Designing a minibinder against N-acetylmuramoyl-L-alanine amidase

The target is N-acetylmuramoyl-L-alanine amidase: MKVALVIGHTKTKDKGAFSNQLRQTEFDYNLQVAEALKAINPSMFDIYTHEIQDYYQRQKGMAYKLNQKTYDLVIEMHFNSASVTANGTETLYYFNSKKGKEYAEILSKKISEDFGTKLRGVNGAKALVNKNDRGYWFVYLPKAPAVMLEPFFGSNPAEAEKFKDVSKYARSIYNAILKFK

The starting binder: MTFEELLEKLQQMRVDFVKEYENHPKYQEVLNKLTDAFYEYDDVNEPTEEEREKLLEKIEELEKVIEEL

This is the structural model for those sequences.
Amino acid sequence: MKVALVIGHTKTKDKGAFSNQLRQTEFDYNLQVAEALKAINPSMFDIYTHEIQDYYQRQKGMAYKLNQKTYDLVIEMHFNSASVTANGTETLYYFNSKKGKEYAEILSKKISEDFGTKLRGVNGAKALVNKNDRGYWFVYLPKAPAVMLEPFFGSNPAEAEKFKDVSKYARSIYNAILKFK
Amino acid sequence: MTFEELLEKLQQMRVDFVKEYENHPKYQEVLNKLTDAFYEYDDVNEPTEEEREKLLEKIEELEKVIEEL
């Protein structure tokens, strides 16, 4: 099993949502989680970051890099942000990807079980079908199955607090990946 | 149908629409309507009976829009 971990947003100019409860941006938080995952199994994971600001060009460039290697799965790492009461775990996939759907459901279900979060939508998996869907180009362009992981709402203090333990969250993702096949 | 079952139906309508209508002149317009509806209800936490009824009405409206294509 070879997995690419793509950190959502950018290191400097677009760090994503800021979680008041975590006191961290989306980028900084997810980089820590990705590094914790790589520490669990260094040969399983490659970590990728972006700096291109234009969203479409960012995703085209990323897909080009990812397609230079063979991956069983590509995960772009995020967390949601909305109202302070919005909650739940979801994983987004390309609608025509059977493996993307399977992996999205497994990831969301395991994280929901381990953290007591609600499963959003259809078994925690959300199909991206429209070019205007947020994340469409990321899940469409890579050759490997690609998913966007949205485990919680950083804007929700109670939910974000559950995910403060980066090591626990990384282990939950790792254990979900072990269920693939 | 429960709220969750209705939301599953709307998601399947989006998937089916893309597969069947990709080349239709109104493809993107109708797909955007389906997409907007899905995301309006996808974020509903602990849905009320009123919210379930509104989602059902929206689905019926969108089914009619597709039928007329």

All structures and binding effects described here come from computation rather than measurement.

Mutant 1. Binder Tyr39, in helix 2, rests against target Lys126. Is predicted binding lower or higher after Tyr39 to Ser? Result: Much higher, and this becomes the running best. Ser39 only grazes Lys126, while binder Gln11 gains packing on target Val122 and Ala127, and binder Phe38 on Val122. Salt bridges from binder Arg14 to target Asp133 and binder Asp42 to target Lys126 disappear. Removing the bulky ring may let both helices settle more snugly.

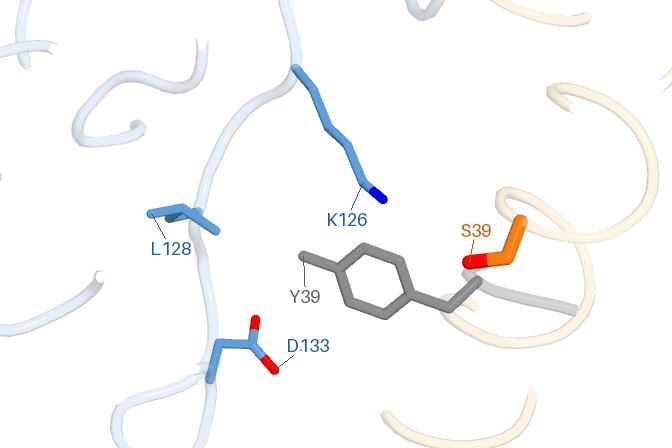
Tyr39 to Ser, with the old side chain in gray, the new one in orange, and target Lys126, Leu128 and Asp133 in blue. Only one of the repeated predictions is pictured each time, with dashes for its possible hydrogen bonds; the text goes by what most predictions agree on, which may be fewer bonds.

Mutant 2. Binder Gln28, in helix 2, lightly brushes target loop residues Asn130 and Asn132. Is modelled binding better after Gln28 to Glu, or not? Result: Not. It is predicted to be worse, so Gln28 stays. Glutamate makes the same faint contacts, which leaves the loss unexplained, though a negative charge may be unwelcome here.

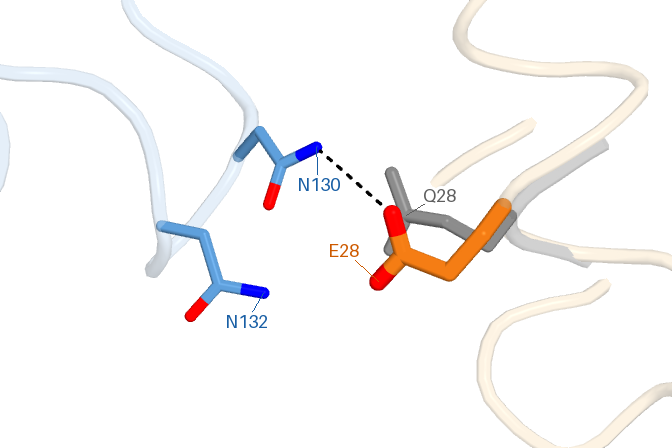
Gln28 to Glu, beside target Asn130 and Asn132.

Mutant 3. Binder Tyr27, in helix 2, just reaches target Val129. Is any binding benefit expected from Tyr27 to Phe? Result: Yes, a predicted benefit, and the change is kept. Phenylalanine retains the ring without its hydroxyl and has no lasting contact with the target. The contacts do not explain the gain, which might arise within the binder itself.

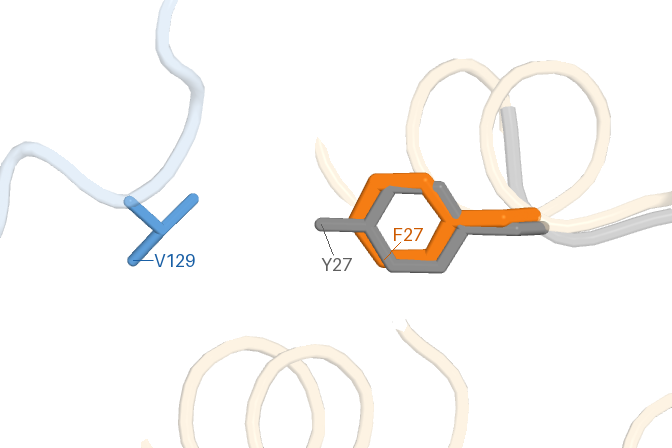
Tyr27 to Phe, shown with target Val129.

Mutant 4. Binder Gln11, in helix 1, lies against target Val122 and Ala127 and hydrogen-bonds to the Ala127 backbone. Would Gln11 to Glu be expected to hurt how the binder sticks? Result: No, no real effect is predicted, and the running best keeps Gln11. Glutamate preserves the backbone bond and Val122 contact but stops packing on Ala127. Binder Arg14 gains a bond to the Ala127 backbone and packing on target Val129, which may compensate.

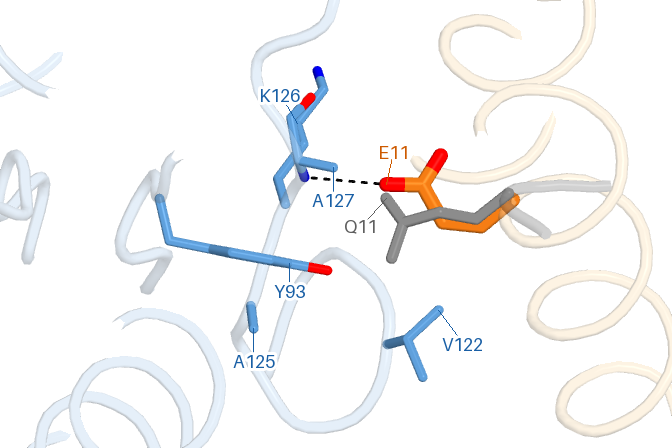
Gln11 to Glu, with target residues including Val122, Ala125 and Ala127.

Mutant 5. Binder Ser39 makes only glancing contact with target Lys126. Would the Ser39 to Tyr mutant be expected to bind less well than the running best? Result: Yes, far weaker binding is predicted, and Ser39 stays. The ring again lies on Lys126, and the salt bridges lost in mutant 1 return. However, binder Asp42 loses its backbone bond to target Lys118 and its packing on target Arg120, and binder Asn45 loses its bond to target Asn87. The ring may prop this end of the helix away from those partners.

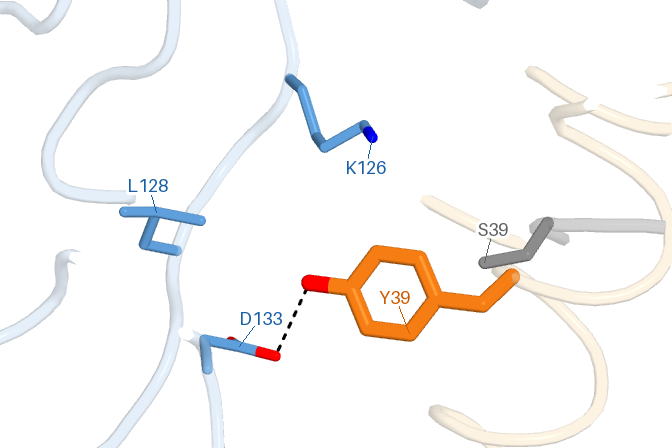
Ser39 to Tyr, near target Lys126, Leu128 and Asp133.

Mutant 6. With Phe27 now beside it, binder Gln28 still only skims target Asn130 and Asn132. After Gln28 to Glu, is the binder predicted to bind more or less avidly? Result: Far less avidly, the prediction suggests, so the change is dropped. Glu28 retains only a faint contact with Asn132. So small a shift hardly explains the loss, which again suggests that the charge is responsible.

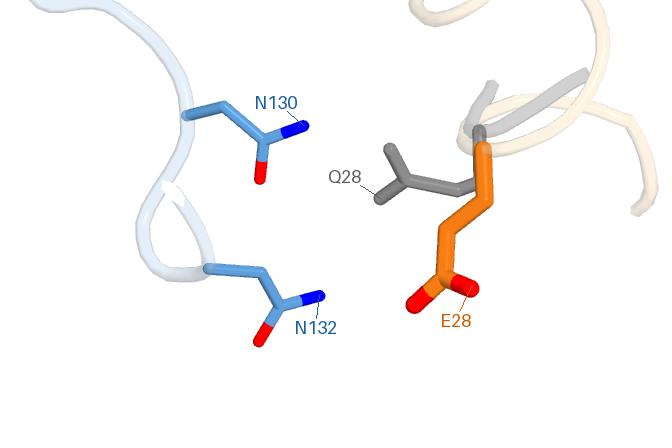
Gln28 to Glu, with target Asn130 and Asn132 alongside.

Mutant 7. Binder Arg14, in helix 1, has marginal contact with target Ala127 and Val129. Is predicted binding lower or higher after Arg14 to Pro? Result: Much lower, and Arg14 is retained. The binder adopts a different pose, in which Pro14 just grazes target Asn96. Proline lacks the backbone NH that a helix uses for hydrogen bonding, so it probably distorts helix 1.

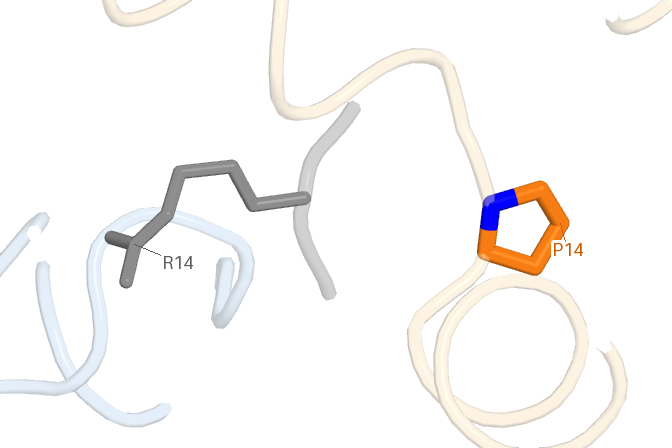
Arg14 to Pro, with the old binder laid onto the new pose and no target residue close enough to draw.

Mutant 8. Binder Glu8, in helix 1, leans on target Val122. Is modelled binding better after Glu8 to Leu, or not? Result: Not. It is predicted to be far worse, and Glu8 stays. Leucine also sits against Val122, so the contacts offer no explanation. This position may be partly exposed to water, where glutamate can pack with its carbon stem while keeping its charged tip solvated.

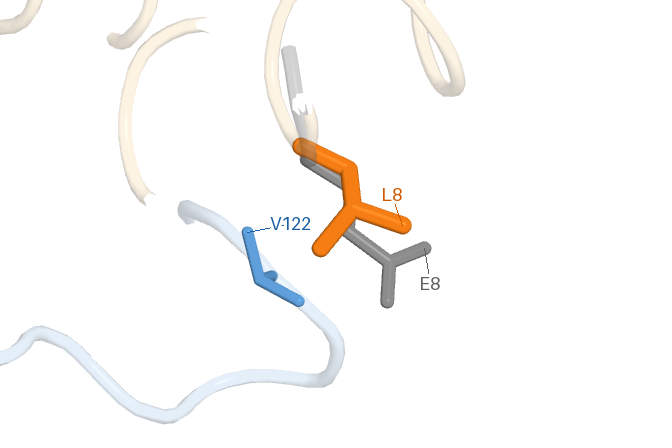
Glu8 to Leu, next to target Val122.

Mutant 9. In helix 1, binder Val15 touches target Phe95, and binder Val18 touches both Phe95 and target Val129. Is any binding benefit expected from Val15 to Ile together with Val18 to Ala? Result: Yes, a predicted benefit, and both changes are carried forward. Ile15 reaches target Ala127 as well as Phe95, while Ala18 keeps only Phe95. New hydrogen bonds join binder Arg14 to the Ala127 backbone and binder Gln28 to target Asn130. Shifting hydrophobic bulk along the helix may improve the fit, but neither change can be credited alone.

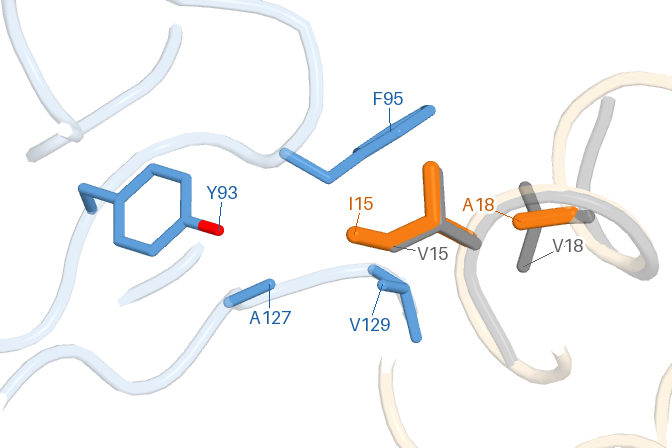
Val15 to Ile and Val18 to Ala, with target Tyr93, Phe95, Ala127 and Val129.

Mutant 10. Binder Gln28 now hydrogen-bonds to target Asn130 and Asn132, and binder loop residue Asn45 to target Asn87 and Lys118. Would Gln28 to Glu plus Asn45 to Glu be expected to hurt binding? Result: Yes, the pair is predicted to hurt badly, and neither is kept. Glu28 merely brushes its former partners, and Glu45 bonds only to Asn87. Binder Asp42 and Val44 lose their backbone bonds to Lys118, and Asp42 its salt bridge to target Arg120. Both polar patches appear disturbed, though Glu28 fares poorly by itself, so the share due to Glu45 is unclear.

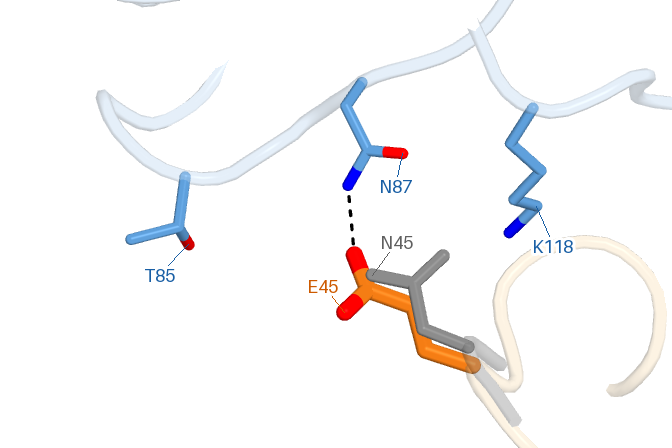
Asn45 to Glu, near target Thr85, Asn87 and Lys118.

Mutant 11. Binder Asp42, in helix 2, forms a salt bridge with target Arg120 and backbone-mediated hydrogen bonds with target Lys118 and Gly121, but sits near the like charge of target Glu90. Would the Asp42 to Tyr mutant be expected to bind less well than the running best? Result: Yes, weaker binding is predicted, so Asp42 remains. Tyrosine hydrogen-bonds to Glu90 and lies against target Glu90, Arg120, Gly121 and Lys126. Along helix 2, binder Thr35 gains a bond to target Asn130, but binder Gln28, Leu31 and Phe38 all lose contacts. Relieving the repulsion apparently does not make up for losing the aspartate's network.

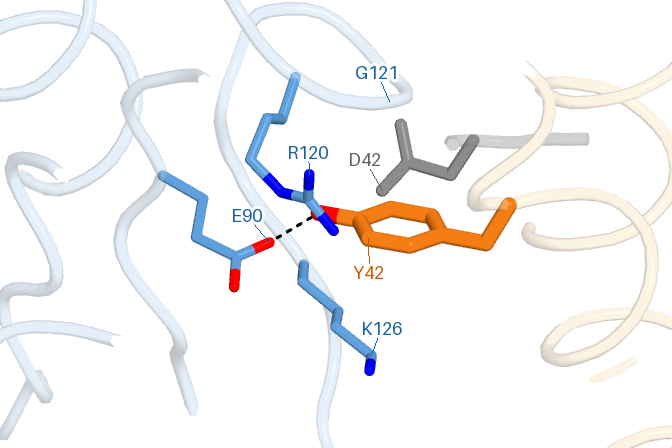
Asp42 to Tyr, among target Glu90, Arg120, Gly121 and Lys126.

Mutant 12. Binder Ser39 is just within reach of target Lys126. After Ser39 to Gln, is the binder predicted to bind more or less avidly? Result: Apparently neither; computed binding looks unchanged, and the running best keeps serine. Gln39 hydrogen-bonds to Lys126, a gain perhaps offset by the cost of immobilizing a flexible side chain. The site seems to accommodate a slender polar residue more readily than a tyrosine ring.

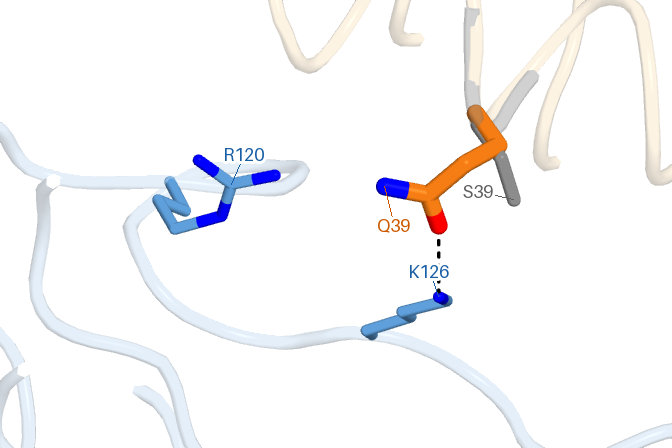
Ser39 to Gln, beside target Arg120 and Lys126.

Mutant 13. In the binder's loop, Asn45 hydrogen-bonds to target Asn87 and Lys118. Is predicted binding lower or higher after Asn45 to Asp? Result: Lower, and Asn45 stays. Aspartate keeps the Asn87 bond and both packs against Lys118 and forms a salt bridge with it. Yet binder Asp42 loses its backbone bond to Lys118 and its bridge to target Arg120, and binder Gln28 its bond to target Asn132. The new charge pair may pull the loop out of a better arrangement.

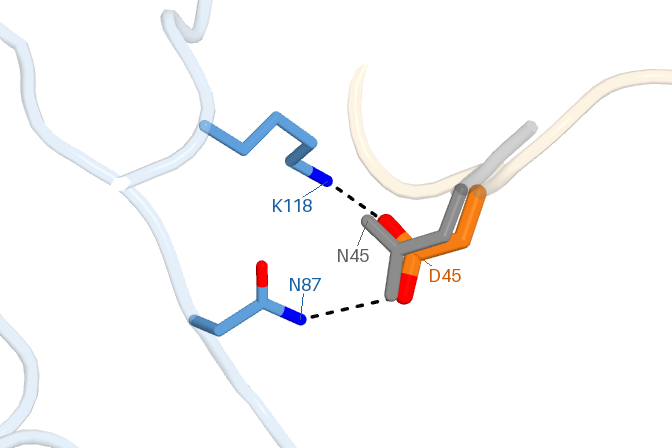
Asn45 to Asp, with target Asn87 and Lys118.

Mutant 14. Binder Arg14 hydrogen-bonds to the backbone of target Ala127, and binder Gln28 to target Asn130 and Asn132. Is modelled binding better after Arg14 to Gln with Gln28 to Glu, or not? Result: Not. It is predicted to be far worse, and both are dropped. Gln14 trades the backbone bond for packing on target Val129, Glu28 only skims Asn132, and binder Asp42 loses its bridge to target Arg120. Glu28 could account for much of this, so Gln14 cannot be judged separately.

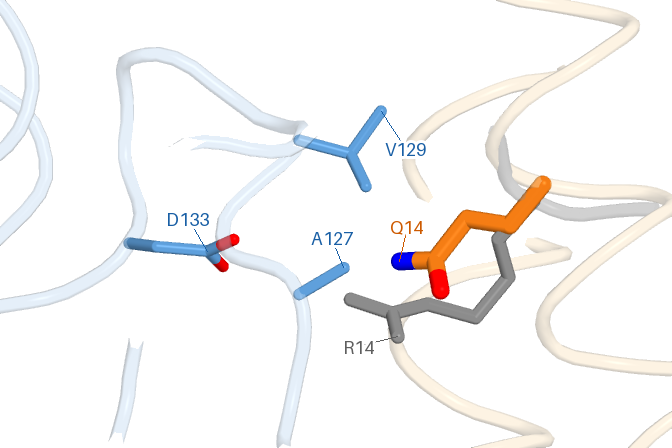
Arg14 to Gln, near target Ala127, Val129 and Asp133.

Mutant 15. Binder Ile15 nestles against target Phe95 and Ala127, while binder Asn45 bonds to target Asn87 and Lys118. Is any binding benefit expected from Ile15 to Val plus Asn45 to Ala? Result: None. The pair is a large predicted liability, and the running best stands. Val15 reaches only Phe95, and Ala45 scarcely meets Lys118. Binder Asp42 and Gln28 lose the same bonds as in mutant 13. Reduced packing and a loosened loop may both contribute, but their effects are not separated.

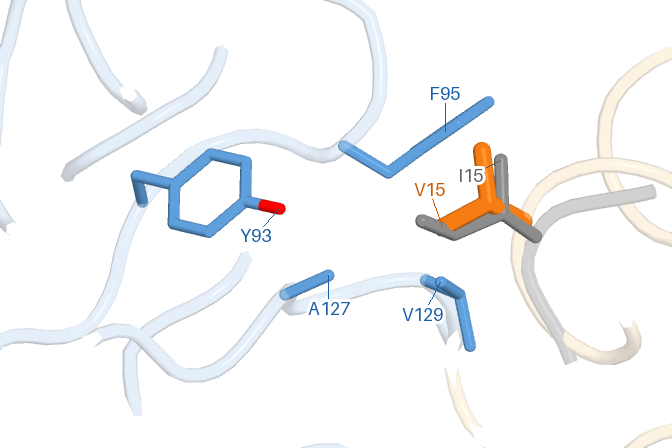
Ile15 to Val, with target Tyr93, Phe95, Ala127 and Val129.

Mutant 16. Binder Arg14 holds a hydrogen bond to the backbone of target Ala127. Would Arg14 to Phe be expected to hurt how the binder sticks? Result: Yes, it is predicted to hurt greatly, so Arg14 stays. The ring settles on target Val129, which binder Leu31 no longer packs against, and neither Phe14 nor binder Gln11 bonds to the Ala127 backbone. Binder Leu7 gains packing on target Gly121 and Val122, but such hydrophobic contact seems a poor substitute for the backbone bonds.

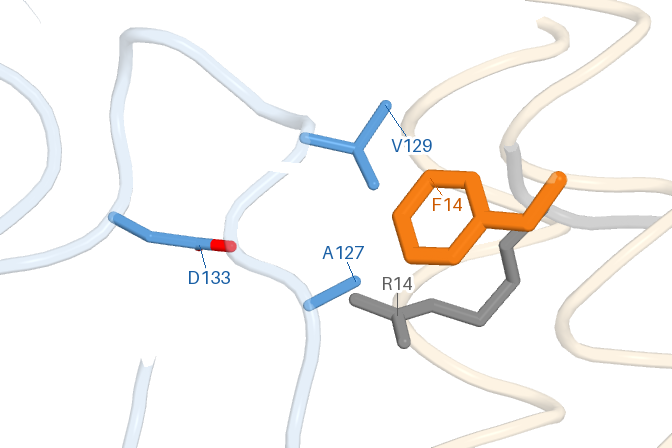
Arg14 to Phe, beside target Ala127, Val129 and Asp133.

The best design overall is mutant 9, which carries Val15 to Ile, Val18 to Ala, Tyr27 to Phe and Tyr39 to Ser. It is predicted to bind far better than the start, and its interface is modelled with confidence.

Its sequence: MTFEELLEKLQQMRIDFAKEYENHPKFQEVLNKLTDAFSEYDDVNEPTEEEREKLLEKIEELEKVIEEL

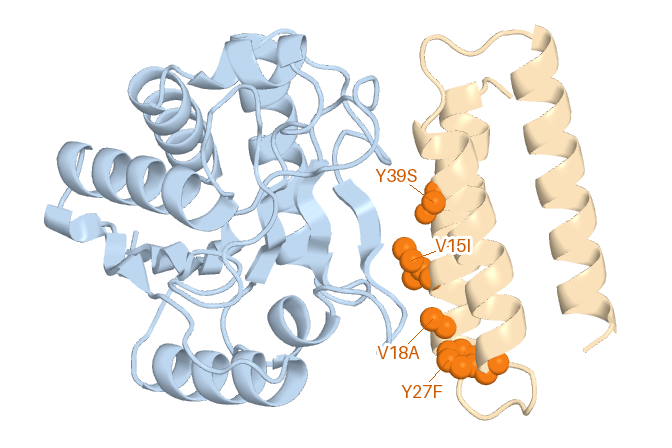
The whole final complex, with the target in pale blue, the binder in pale orange and the side chains that differ from the start as orange spheres.

What does this target want from a binder? On helix 1, the predictions favor polar side chains that reach the exposed backbone of a target strand: binder Gln11 bonds to target Ala125 and Ala127, and binder Arg14 to Ala127. Glutamate is tolerated at position 11 and preferred to leucine at position 8, beside target Val122. Binder Ile15 and Ala18, favored as a pair, join binder Lys19 in covering target Phe95.

On helix 2 and the following loop, the predictions favor neutral amides: binder Gln28 for target Asn130 and Asn132, and binder Asn45 for target Asn87 and Lys118. The binder's acidic Asp42 and Asp43 pair with target Arg120, while its hydrophobic Leu31 and Phe38 pack around target Val129 and Val122, respectively. Binder position 27 does better with phenylalanine than tyrosine, and position 39 suits serine or glutamine.

In the binder, the predictions argue against tyrosine at 39 or 42, glutamate at 28, aspartate at 45, leucine at 8, and proline or phenylalanine at 14. More broadly, they favor preserving the hydrogen bonds around target Ala127 and Lys118 over adding a local contact that disrupts them.